Engineer: The target is 3-dehydroquinate dehydratase from Gammaproteobacteria: MSLLILQGPGIPPEGLPPVLPSRCAGHGIGRVSCGDVEAMAAALRAVPASDAALVLIEPGELQVPRSAIPSLRRTFDALPVPYIELHADGGAELEAWLHPQHGPMAVVVTPHDRARGYAMSLGIAARRLASIEDAEGADRSCPS

The starting binder is a nanobody, numbered sequentially along its chain: EVQLVESGGGLVQAGGSLRLSCVASGIGANVNNMAWYRQPPGNERDWVATILFELSNSADSVKGRFTVSRDNAKNTLYLQMNSLEPEDTATYYCWDLQRKIWGQGTLVTVSS

In silico complex, binder last:
Amino acid sequence: MSLLILQGPGIPPEGLPPVLPSRCAGHGIGRVSCGDVEAMAAALRAVPASDAALVLIEPGELQVPRSAIPSLRRTFDALPVPYIELHADGGAELEAWLHPQHGPMAVVVTPHDRARGYAMSLGIAARRLASIEDAEGADRSCPS
Amino acid sequence: EVQLVESGGGLVQAGGSLRLSCVASGIGANVNNMAWYRQPPGNERDWVATILFELSNSADSVKGRFTVSRDNAKNTLYLQMNSLEPEDTATYYCWDLQRKIWGQGTLVTVSS
Repeated sequence: MSLLILQGPGIPPEGLPPVLPSRCAGHGIGRVSCGDVEAMAAALRAVPASDAALVLIEPGELQVPRSAIPSLRRTFDALPVPYIELHADGGAELEAWLHPQHGPMAVVVTPHDRARGYAMSLGIAARRLASIEDAEGADRSCPS
Repeated sequence: EVQLVESGGGLVQAGGSLRLSCVASGIGANVNNMAWYRQPPGNERDWVATILFELSNSADSVKGRFTVSRDNAKNTLYLQMNSLEPEDTATYYCWDLQRKIWGQGTLVTVSS
């Protein structure tokens, strides 16, 4: 049961998840910097079929070459867990480029306020993970 | 500068097994967020498996037969390949997702 955070290029290191908790609703949080489309795709492919995991994506300045769109779309279509898309600086939404069959469970847009964007996104993730954990008797709080 | 070196490739009969290793070396080297790819002769490089933290997954074509793992104390990534088929013949590469560094590759040949 995990939250995987994927961050694209161009995201400033000092405004970011030093305040990110190490756990959410009793689950580990992992963060990966993905410098290009292939790194993002490879990270998404790591996520196995599970009803207890979530992905949070901040694309940042990710460039998606036209030639990579079909492959990246297939990767998103194959993602077996929900995902949240976060935009702190008004960047292009991945849905607009990819048109995946299943879009994000939420899109969080907080221009000029990345910290609030992460707080909102983690709140959404915590509620989703806690609802699964309630069926298993787990703690609903995040961070813990 | 981080370097990745694969080893363990070779010639094996169909149905056999091999374990590939990928050693990361250099300042700041780790095997936290890694992938295996393969390039069959005359074809493009295909994704095989990824490991991130506690998460790991493999391509459908190798699922149940190939297992990715690591030993952080040795900075070594592994790919255990079982029930090998001639279609698994390829050069296998390890890849560091965050650093975008490839290894040199190790050749696996599966004879029928």

Analyst: Every structure here, and every rise or fall in binding, is a computational estimate rather than a measurement.

Engineer: Tell me whether the binder with Leu52 to Tyr and Leu55 to Val gains or loses predicted affinity.

Analyst: It loses a great deal of predicted affinity. In the binder's CDR2, Leu52 sits against a hydrophobic patch of target Leu4, Val32, Ala43 and Ala46, while Leu55 only grazes the surface. The variant has no reliable pose. Tyrosine may be too bulky for that patch, but the two mutations can't be separated. The starting sequence remains the working design.

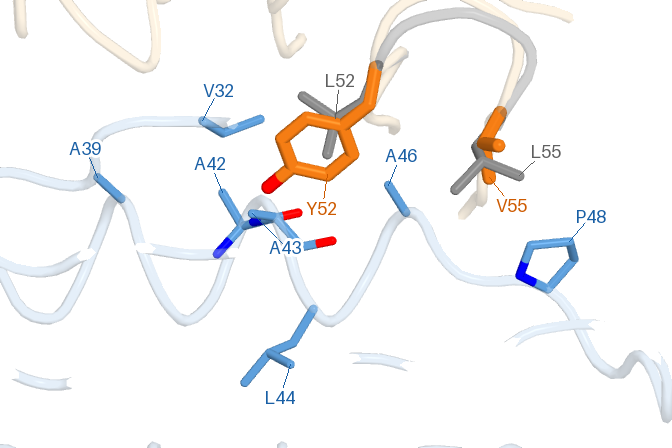
Leu52 to Tyr and Leu55 to Val overlaid on the earlier pose, with old side chains gray, new ones orange and target residues, including Val32, Ala43 and Ala46, blue. Here and below, any dashes link polar atoms that lie close in one sampled model; the text goes by what most predictions agree on, which may be fewer bonds.

Engineer: Could you check whether Leu55 to Ile with Leu97 to Ile gives the target a stronger partner?

Analyst: Yes, a stronger partner is predicted. Binder Ile55 rests against target Met1 and Pro48, where leucine made only glancing contact nearby. In CDR3, residue 97 shifts along the target helix from Ala42 and Ala43 to Ala39 and Ala42. Isoleucine branches closer to the backbone, which may fit these nonpolar surfaces better at either position.

Elsewhere, binder Gln98 gains a hydrogen bond to the backbone of target Ser33. The binder also gives up hydrogen bonds from Tyr37 to target Glu38 and from Asn57 to target Val47, and its Phe53 leaves target Leu4. Both mutations enter the working design.

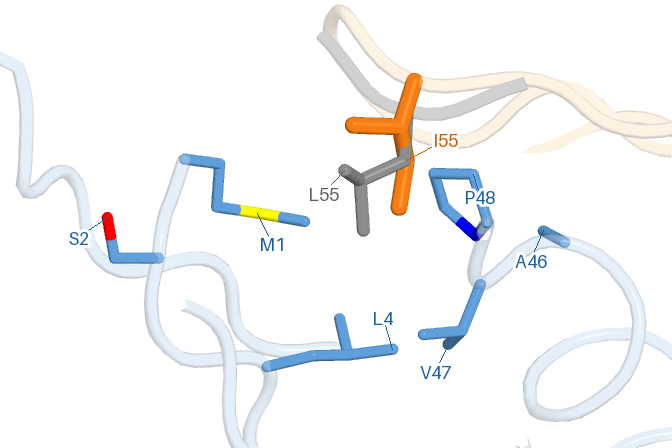
Leu55 to Ile beside target Met1, Leu4 and Pro48.

Engineer: Verdict on Ser56 to Ala with Trp95 to Tyr?

Analyst: Strongly detrimental, by prediction. Binder residue 56 just brushes target Ala46 and Pro48 either way. Binder Trp95 covers target Glu38, Ala39 and Ala42, whereas tyrosine loses Ala42 and hydrogen-bonds to target Asp36. The binder's Tyr37 regains its bond to Glu38, but its Lys100 loses a salt bridge to Asp36 and its Gln98 loses the Ser33 bond. The new hydrogen bonds apparently don't repay the losses, and neither mutation is kept.

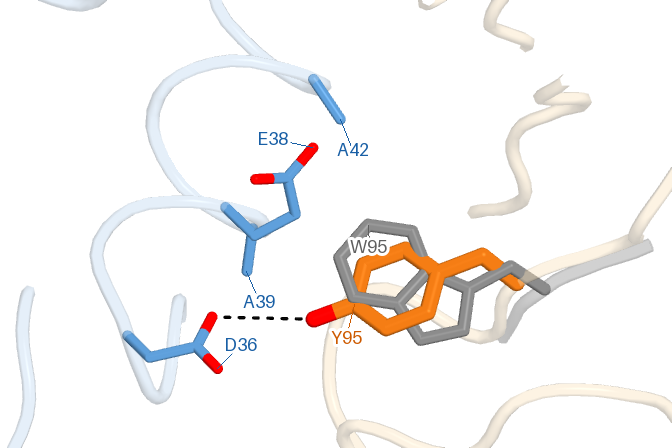
Trp95 to Tyr beside target Asp36, Glu38, Ala39 and Ala42.

Engineer: Can I order Asn33 to Phe with Thr50 to Asn without worrying about losing binding?

Analyst: No, predicted binding drops sharply. Binder Thr50 hydrogen-bonds to the backbone of target Ala42 and leans on Ala46, while Asn33, in CDR1, hardly reaches target Val32. The variant can't be placed with confidence. Asparagine may fail to reproduce threonine's compact fit, or the phenyl ring may crowd the interface.

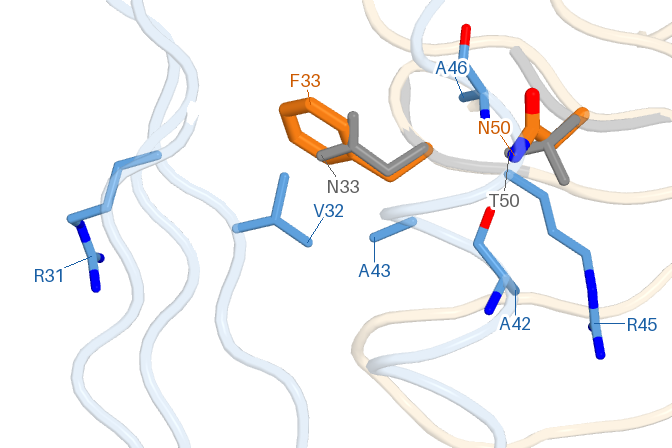
Asn33 to Phe and Thr50 to Asn overlaid on the earlier pose, near target Val32, Ala42 and Ala46.

Engineer: Is the variant with Leu52 to Ile and Ile97 to Val going to bind worse?

Analyst: Yes, far worse in the prediction. Binder Leu52 fills the patch between the target's strands and helix, and Ile97 meets target Ala39 and Ala42. No dependable pose emerges afterward. Both replacements are hydrophobic, which suggests that shape or reach also matters at one position or both.

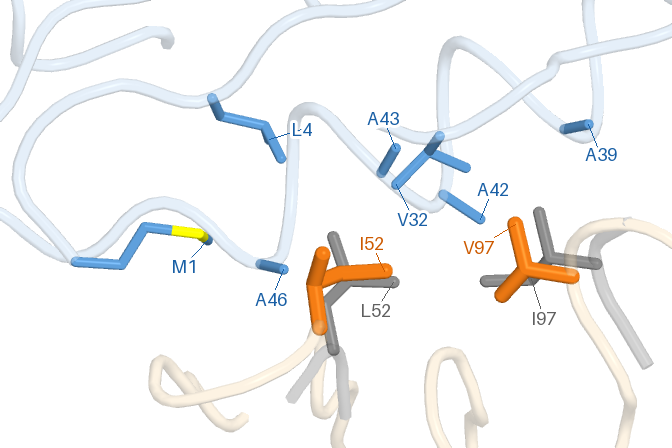
Leu52 to Ile and Ile97 to Val near target Leu4, Val32, Ala39 and Ala42.

Engineer: How would Phe53 to Gly with Lys100 to Gly change the interaction?

Analyst: It is expected to weaken it greatly. Binder Phe53 lies across target Met1, Gly30, Arg31 and Val32, and binder Lys100 pairs with target Asp36. Glycine supplies neither ring nor charge and can loosen a loop. With no trustworthy pose, this round doesn't show which removal matters.

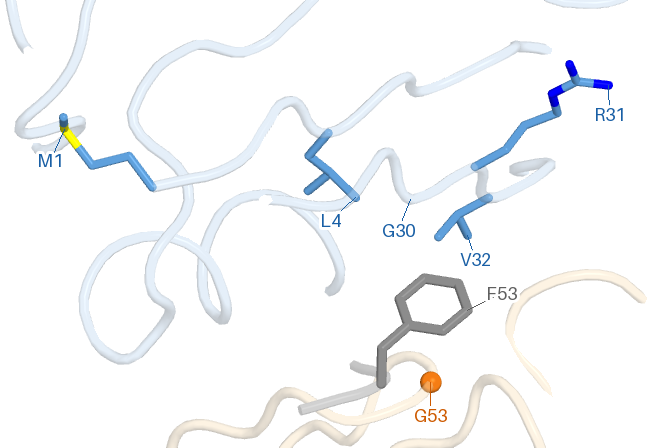
Phe53 to Gly beside target Met1, Gly30, Arg31 and Val32.

Engineer: Tell me whether Glu54 to Met with Gln98 to Tyr gains or loses affinity.

Analyst: It loses heavily in computed affinity. Binder Glu54 and Gln98 hydrogen-bond to the target backbone at Met1 and Ser33, respectively. The new contacts are uncertain, but methionine is a poor hydrogen-bond partner and tyrosine holds its polar group farther out, so either attachment could be lost.

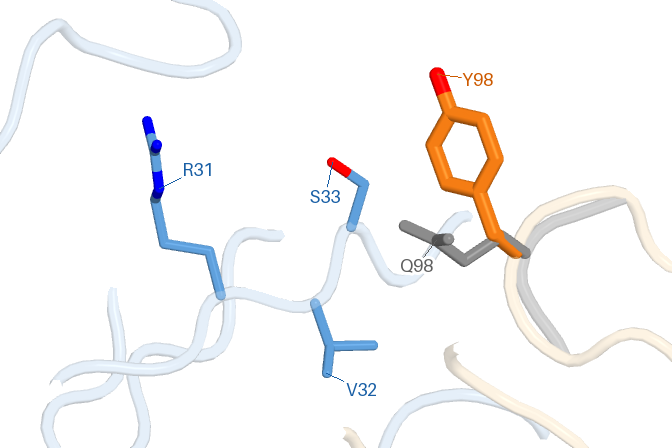
Gln98 to Tyr beside target Arg31, Val32 and Ser33.

Engineer: Could you check whether Phe53 to Leu with Asn57 to His makes a stronger partner than the working design?

Analyst: No, a much weaker one is predicted. Binder Phe53 offers the target strand a flat face, and binder Asn57 bonds to the backbone of target Arg45 while touching Ala46. The variant finds no convincing placement. Leucine may cover the strand less well, or histidine may miss the backbone bond.

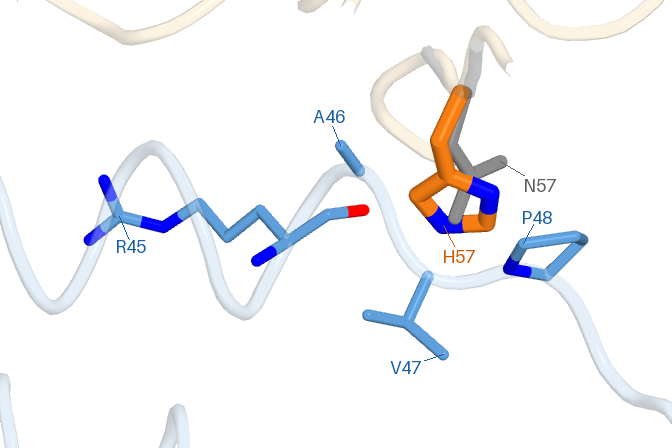
Asn57 to His overlaid on the earlier pose, near target Arg45, Ala46, Val47 and Pro48.

Engineer: Verdict on Asn57 to Leu with Gln98 to Asn?

Analyst: Highly detrimental, as modelled. The original binder residues both bond to target backbone, at Arg45 and Ser33. Leucine's side chain cannot hydrogen-bond, and asparagine is a carbon shorter than glutamine. Lost polarity or lost reach could explain it, though the pose is too uncertain to tell.

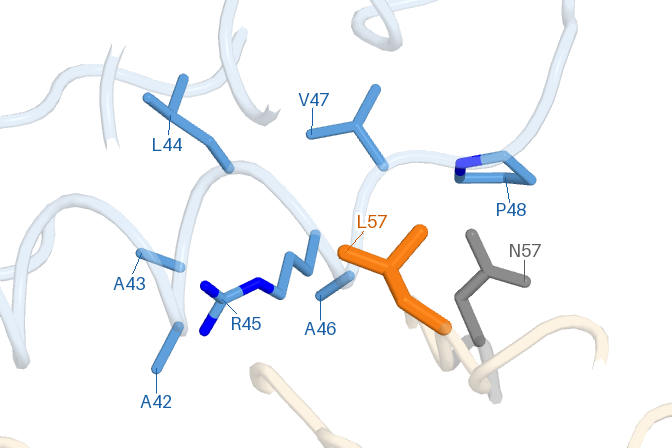
Asn57 to Leu overlaid on the earlier pose, near target Arg45, Ala46 and Val47.

Engineer: Can I order Phe53 to Tyr with Ser56 to Thr and expect to keep binding?

Analyst: No, binding is predicted to fall steeply. One mutation adds a hydroxyl to the binder ring lying on target Gly30 through Val32. The other adds a methyl at binder position 56, which scarcely meets the target. No reliable pose results, and the old contacts don't explain so large a loss.

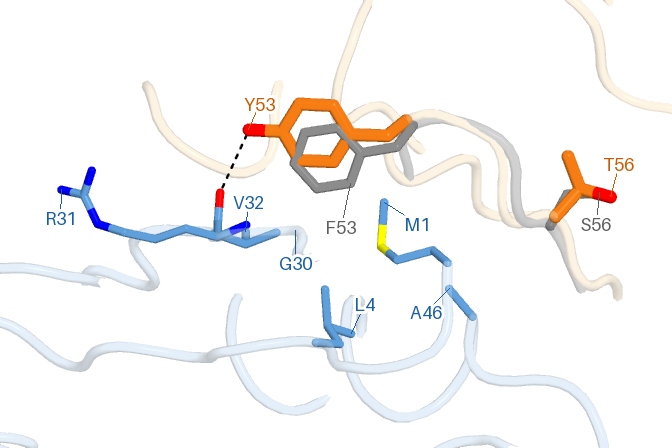
Phe53 to Tyr and Ser56 to Thr near target Gly30, Arg31, Val32 and Ala46.

Engineer: Is Phe53 to Tyr with Gln98 to Glu going to bind worse?

Analyst: No, it is predicted to bind better. Binder Tyr53 keeps the ring against target Met1, Gly30 and Arg31, gives up Val32, and adds a hydrogen bond to the Arg31 backbone. Binder Glu98 retains glutamine's contacts with target Val32 and Ser33, including the backbone bond.

A ring with a polar tip plausibly suits this exposed strand, although the gain belongs to the pair. The previous round also had Tyr53, so its loss may trace to Thr56 or to that combination. Tyr53 and Glu98 join the working design.

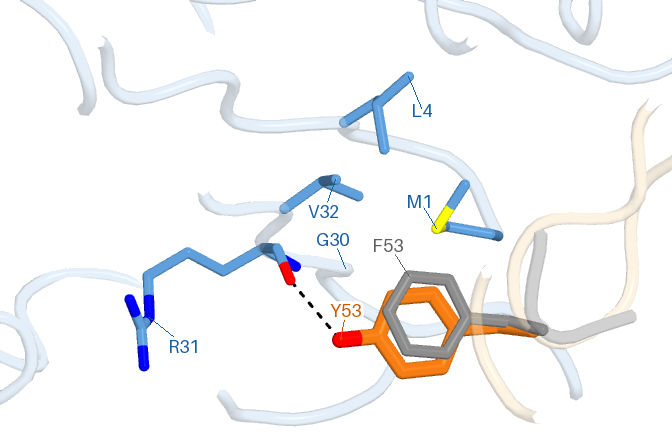
Phe53 to Tyr beside target Met1, Gly30 and Arg31.

Engineer: How would Ile55 to Arg with Asn57 to Trp change the interaction?

Analyst: It would weaken it severely, according to the prediction. Binder Ile55 touches target Met1, and binder Asn57 bonds to backbone at target Arg45, near the helix's end. The variant has no settled pose. A long charged chain and a bulky ring may be hard to accommodate where compact residues sit.

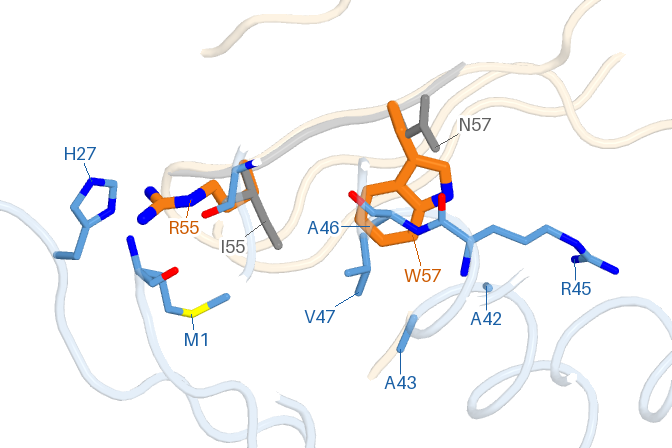
Ile55 to Arg and Asn57 to Trp overlaid on the earlier pose, near target Met1, Arg45 and Ala46.

Engineer: Tell me whether Tyr53 to Glu with Glu98 to Asp gains or loses affinity.

Analyst: It loses much of its predicted affinity. Binder Tyr53 and Glu98 hold the same target strand, through the backbone of Arg31 and Ser33. Their replacements can't be located reliably, but glutamate lacks the ring's broad surface, and aspartate may be too short to reach Ser33.

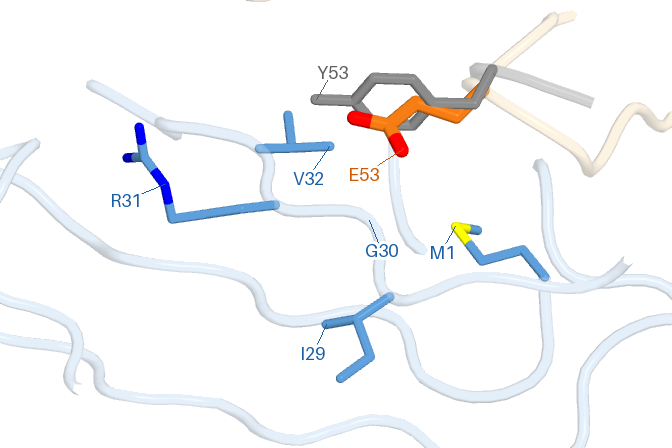
Tyr53 to Glu overlaid on the earlier pose, near target Met1, Gly30 and Arg31.

Engineer: Could you check whether Asn33 to Leu with Trp95 to Lys gives a stronger partner?

Analyst: No, the modelled partner is far weaker. In the working design, Asn33 rests on target Val32 and Trp95 spreads over target Glu38, Ala39 and Ala42. Lysine might seem a match for Glu38, yet no credible pose appears. Losing the broad ring over the alanines could be costly, and Leu33 may contribute.

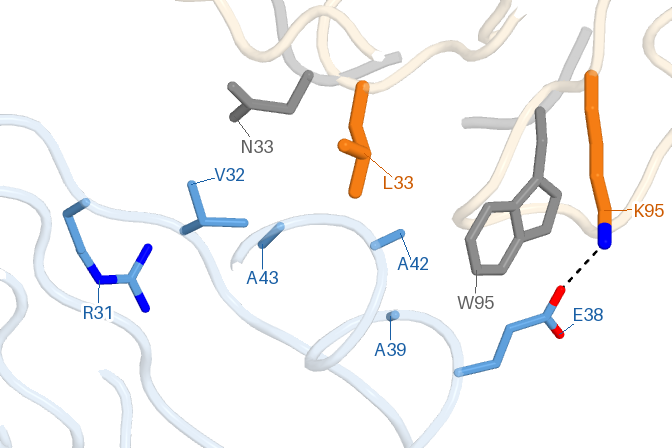
Trp95 to Lys and Asn33 to Leu near target Val32, Glu38, Ala39 and Ala42.

Engineer: Verdict on Leu52 to Val with Ile97 to Lys?

Analyst: Very detrimental to predicted binding. Both original binder residues meet nonpolar target surface, Leu52 around Leu4 and Val32, and Ile97 at Ala39 and Ala42. Without a firm pose I can only infer that valine underfills its patch, or that lysine puts a charge against alanines that cannot balance it.

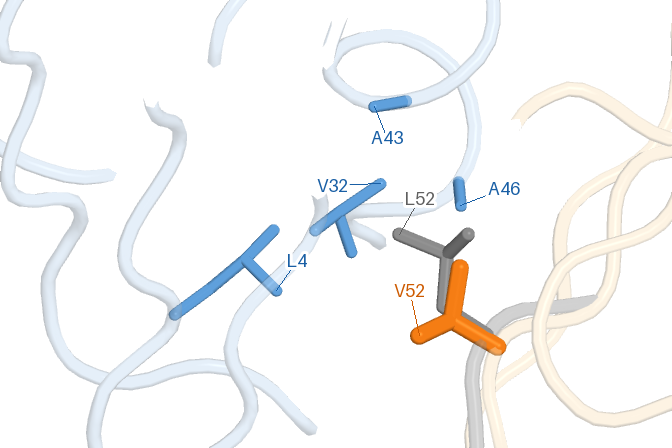
Leu52 to Val overlaid on the earlier pose, near target Leu4, Val32, Ala43 and Ala46.

Engineer: Can I order Asn33 to Trp with Ile97 to Asn without risking binding?

Analyst: No, expect a large drop. The binder is modelled in a different pose. Its residue 33 leaves target Val32 for Glu14, Ala115 and Tyr118, and its residue 97 leaves the helix alanines to skim target Glu14 and Gly15. Added bulk at 33 or polarity at 97 may disfavor the original site.

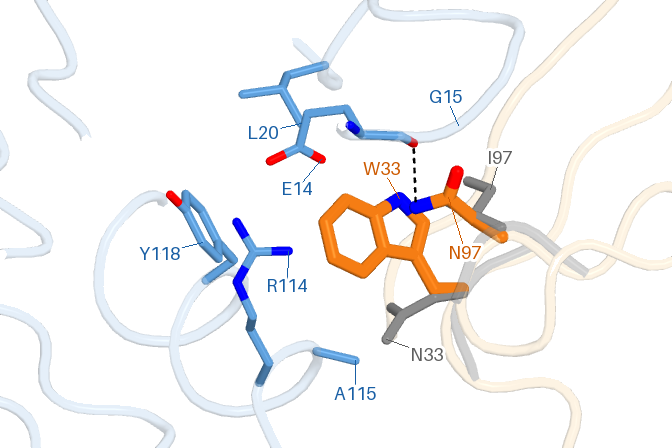
Asn33 to Trp and Ile97 to Asn, with the old binder overlaid on the new pose, near target Glu14, Gly15, Ala115 and Tyr118.

Engineer: Is Glu54 to Asp with Lys100 to Gly going to bind worse?

Analyst: No, computed binding is better. Binder Asp54 keeps glutamate's packing and backbone hydrogen bond at target Met1. Binder Gly100 loses the salt bridge to target Asp36 and makes no lasting contact. Meanwhile, binder Tyr37 settles against target Glu38, and binder Thr50 against target Ala42.

The shorter acid may hold Met1 with less flexibility, or glycine may let the binder reseat. Either way, the salt bridge is dispensable here, which points to removal of the Phe53 ring as the likelier problem in the double-glycine round. Both mutations are carried forward.

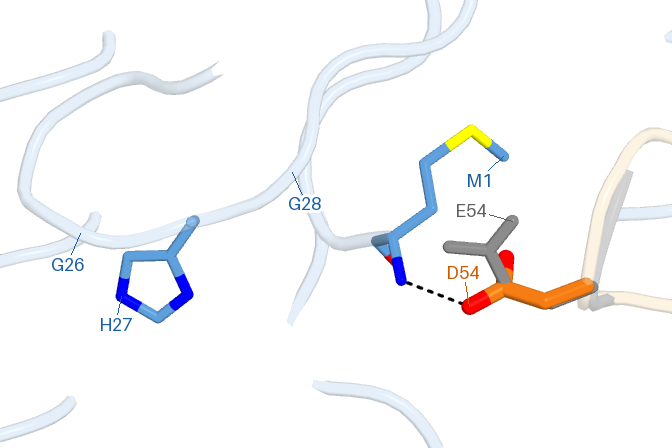
Glu54 to Asp near target Met1, Gly26, His27 and Gly28.

Engineer: How would Tyr53 to Gly with Ile55 to Arg change the interaction?

Analyst: It is predicted to weaken it greatly. Binder Tyr53 covers target Met1, Gly30 and Arg31, and binder Ile55 meets target Met1 and Pro48. The variant has no clear placement. Removing the ring or charging a nonpolar contact could each hurt. Both mutations appear in earlier losing pairs, but never alone. The working design stays as it is.

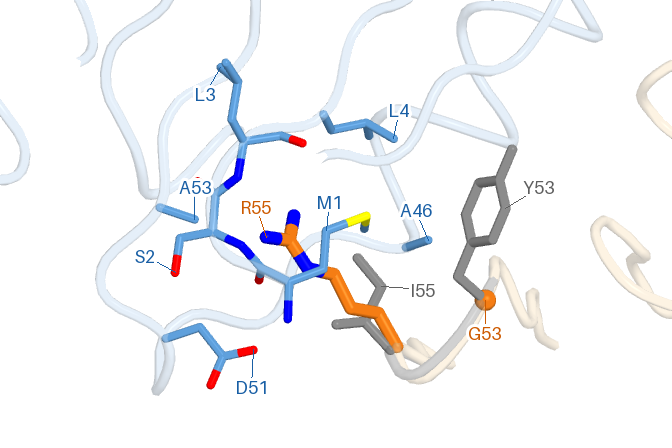
Ile55 to Arg and Tyr53 to Gly overlaid on the earlier pose, near target Met1, Leu4 and Ala46.

Engineer: Which design is best overall?

Analyst: The one carrying Phe53 to Tyr, Glu54 to Asp, Leu55 to Ile, Leu97 to Ile, Gln98 to Glu and Lys100 to Gly. It is predicted to bind far better than the start, with a confidently modelled interface.

Its sequence is: EVQLVESGGGLVQAGGSLRLSCVASGIGANVNNMAWYRQPPGNERDWVATILYDISNSADSVKGRFTVSRDNAKNTLYLQMNSLEPEDTATYYCWDIERGIWGQGTLVTVSS

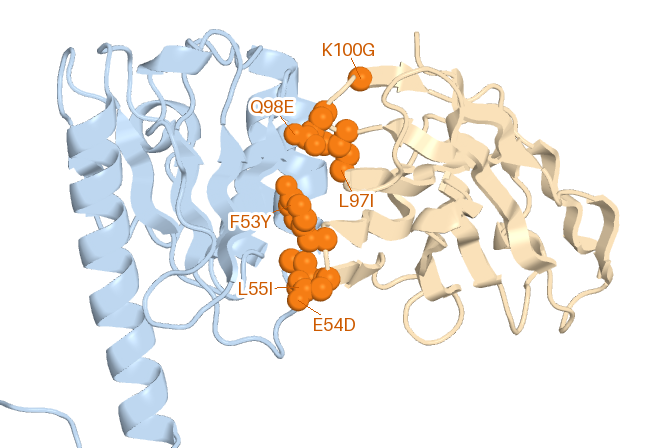
The whole final complex, with the target pale blue, the binder pale orange and side chains that differ from the start as orange spheres.

Engineer: What does this target want from a binder?

Analyst: The predictions favor closely fitted nonpolar side chains over the target's alanine-rich helix and neighboring strands. Binder Leu52 fills the patch of target Leu4, Val32, Ala43 and Ala46. Binder Trp95 and Ile97 cover the helix around target Ala39, and binder Ile55 meets target Met1 and Pro48. The framework's Tyr37 and Trp47, never varied, contact target Glu38 and Arg45.

Around that core, they favor polar groups that reach the target's backbone: binder Thr50 to target Ala42, Tyr53 to Arg31, Asp54 to Met1, Asn57 to Arg45 and Glu98 to Ser33. Binder position 53 appears to want an aromatic ring, while position 100 can do without its salt bridge.

Because the mutations come in pairs, warnings about single binder positions are inferences. The predictions disfavor variants that reshape Leu52, replace Trp95, remove the ring at 53, shorten 98, put positive charge at 55 or 97, add bulk at 33, or alter Thr50, Ser56 or Asn57. They lean toward small adjustments that preserve both the nonpolar fit and the backbone hydrogen bonds.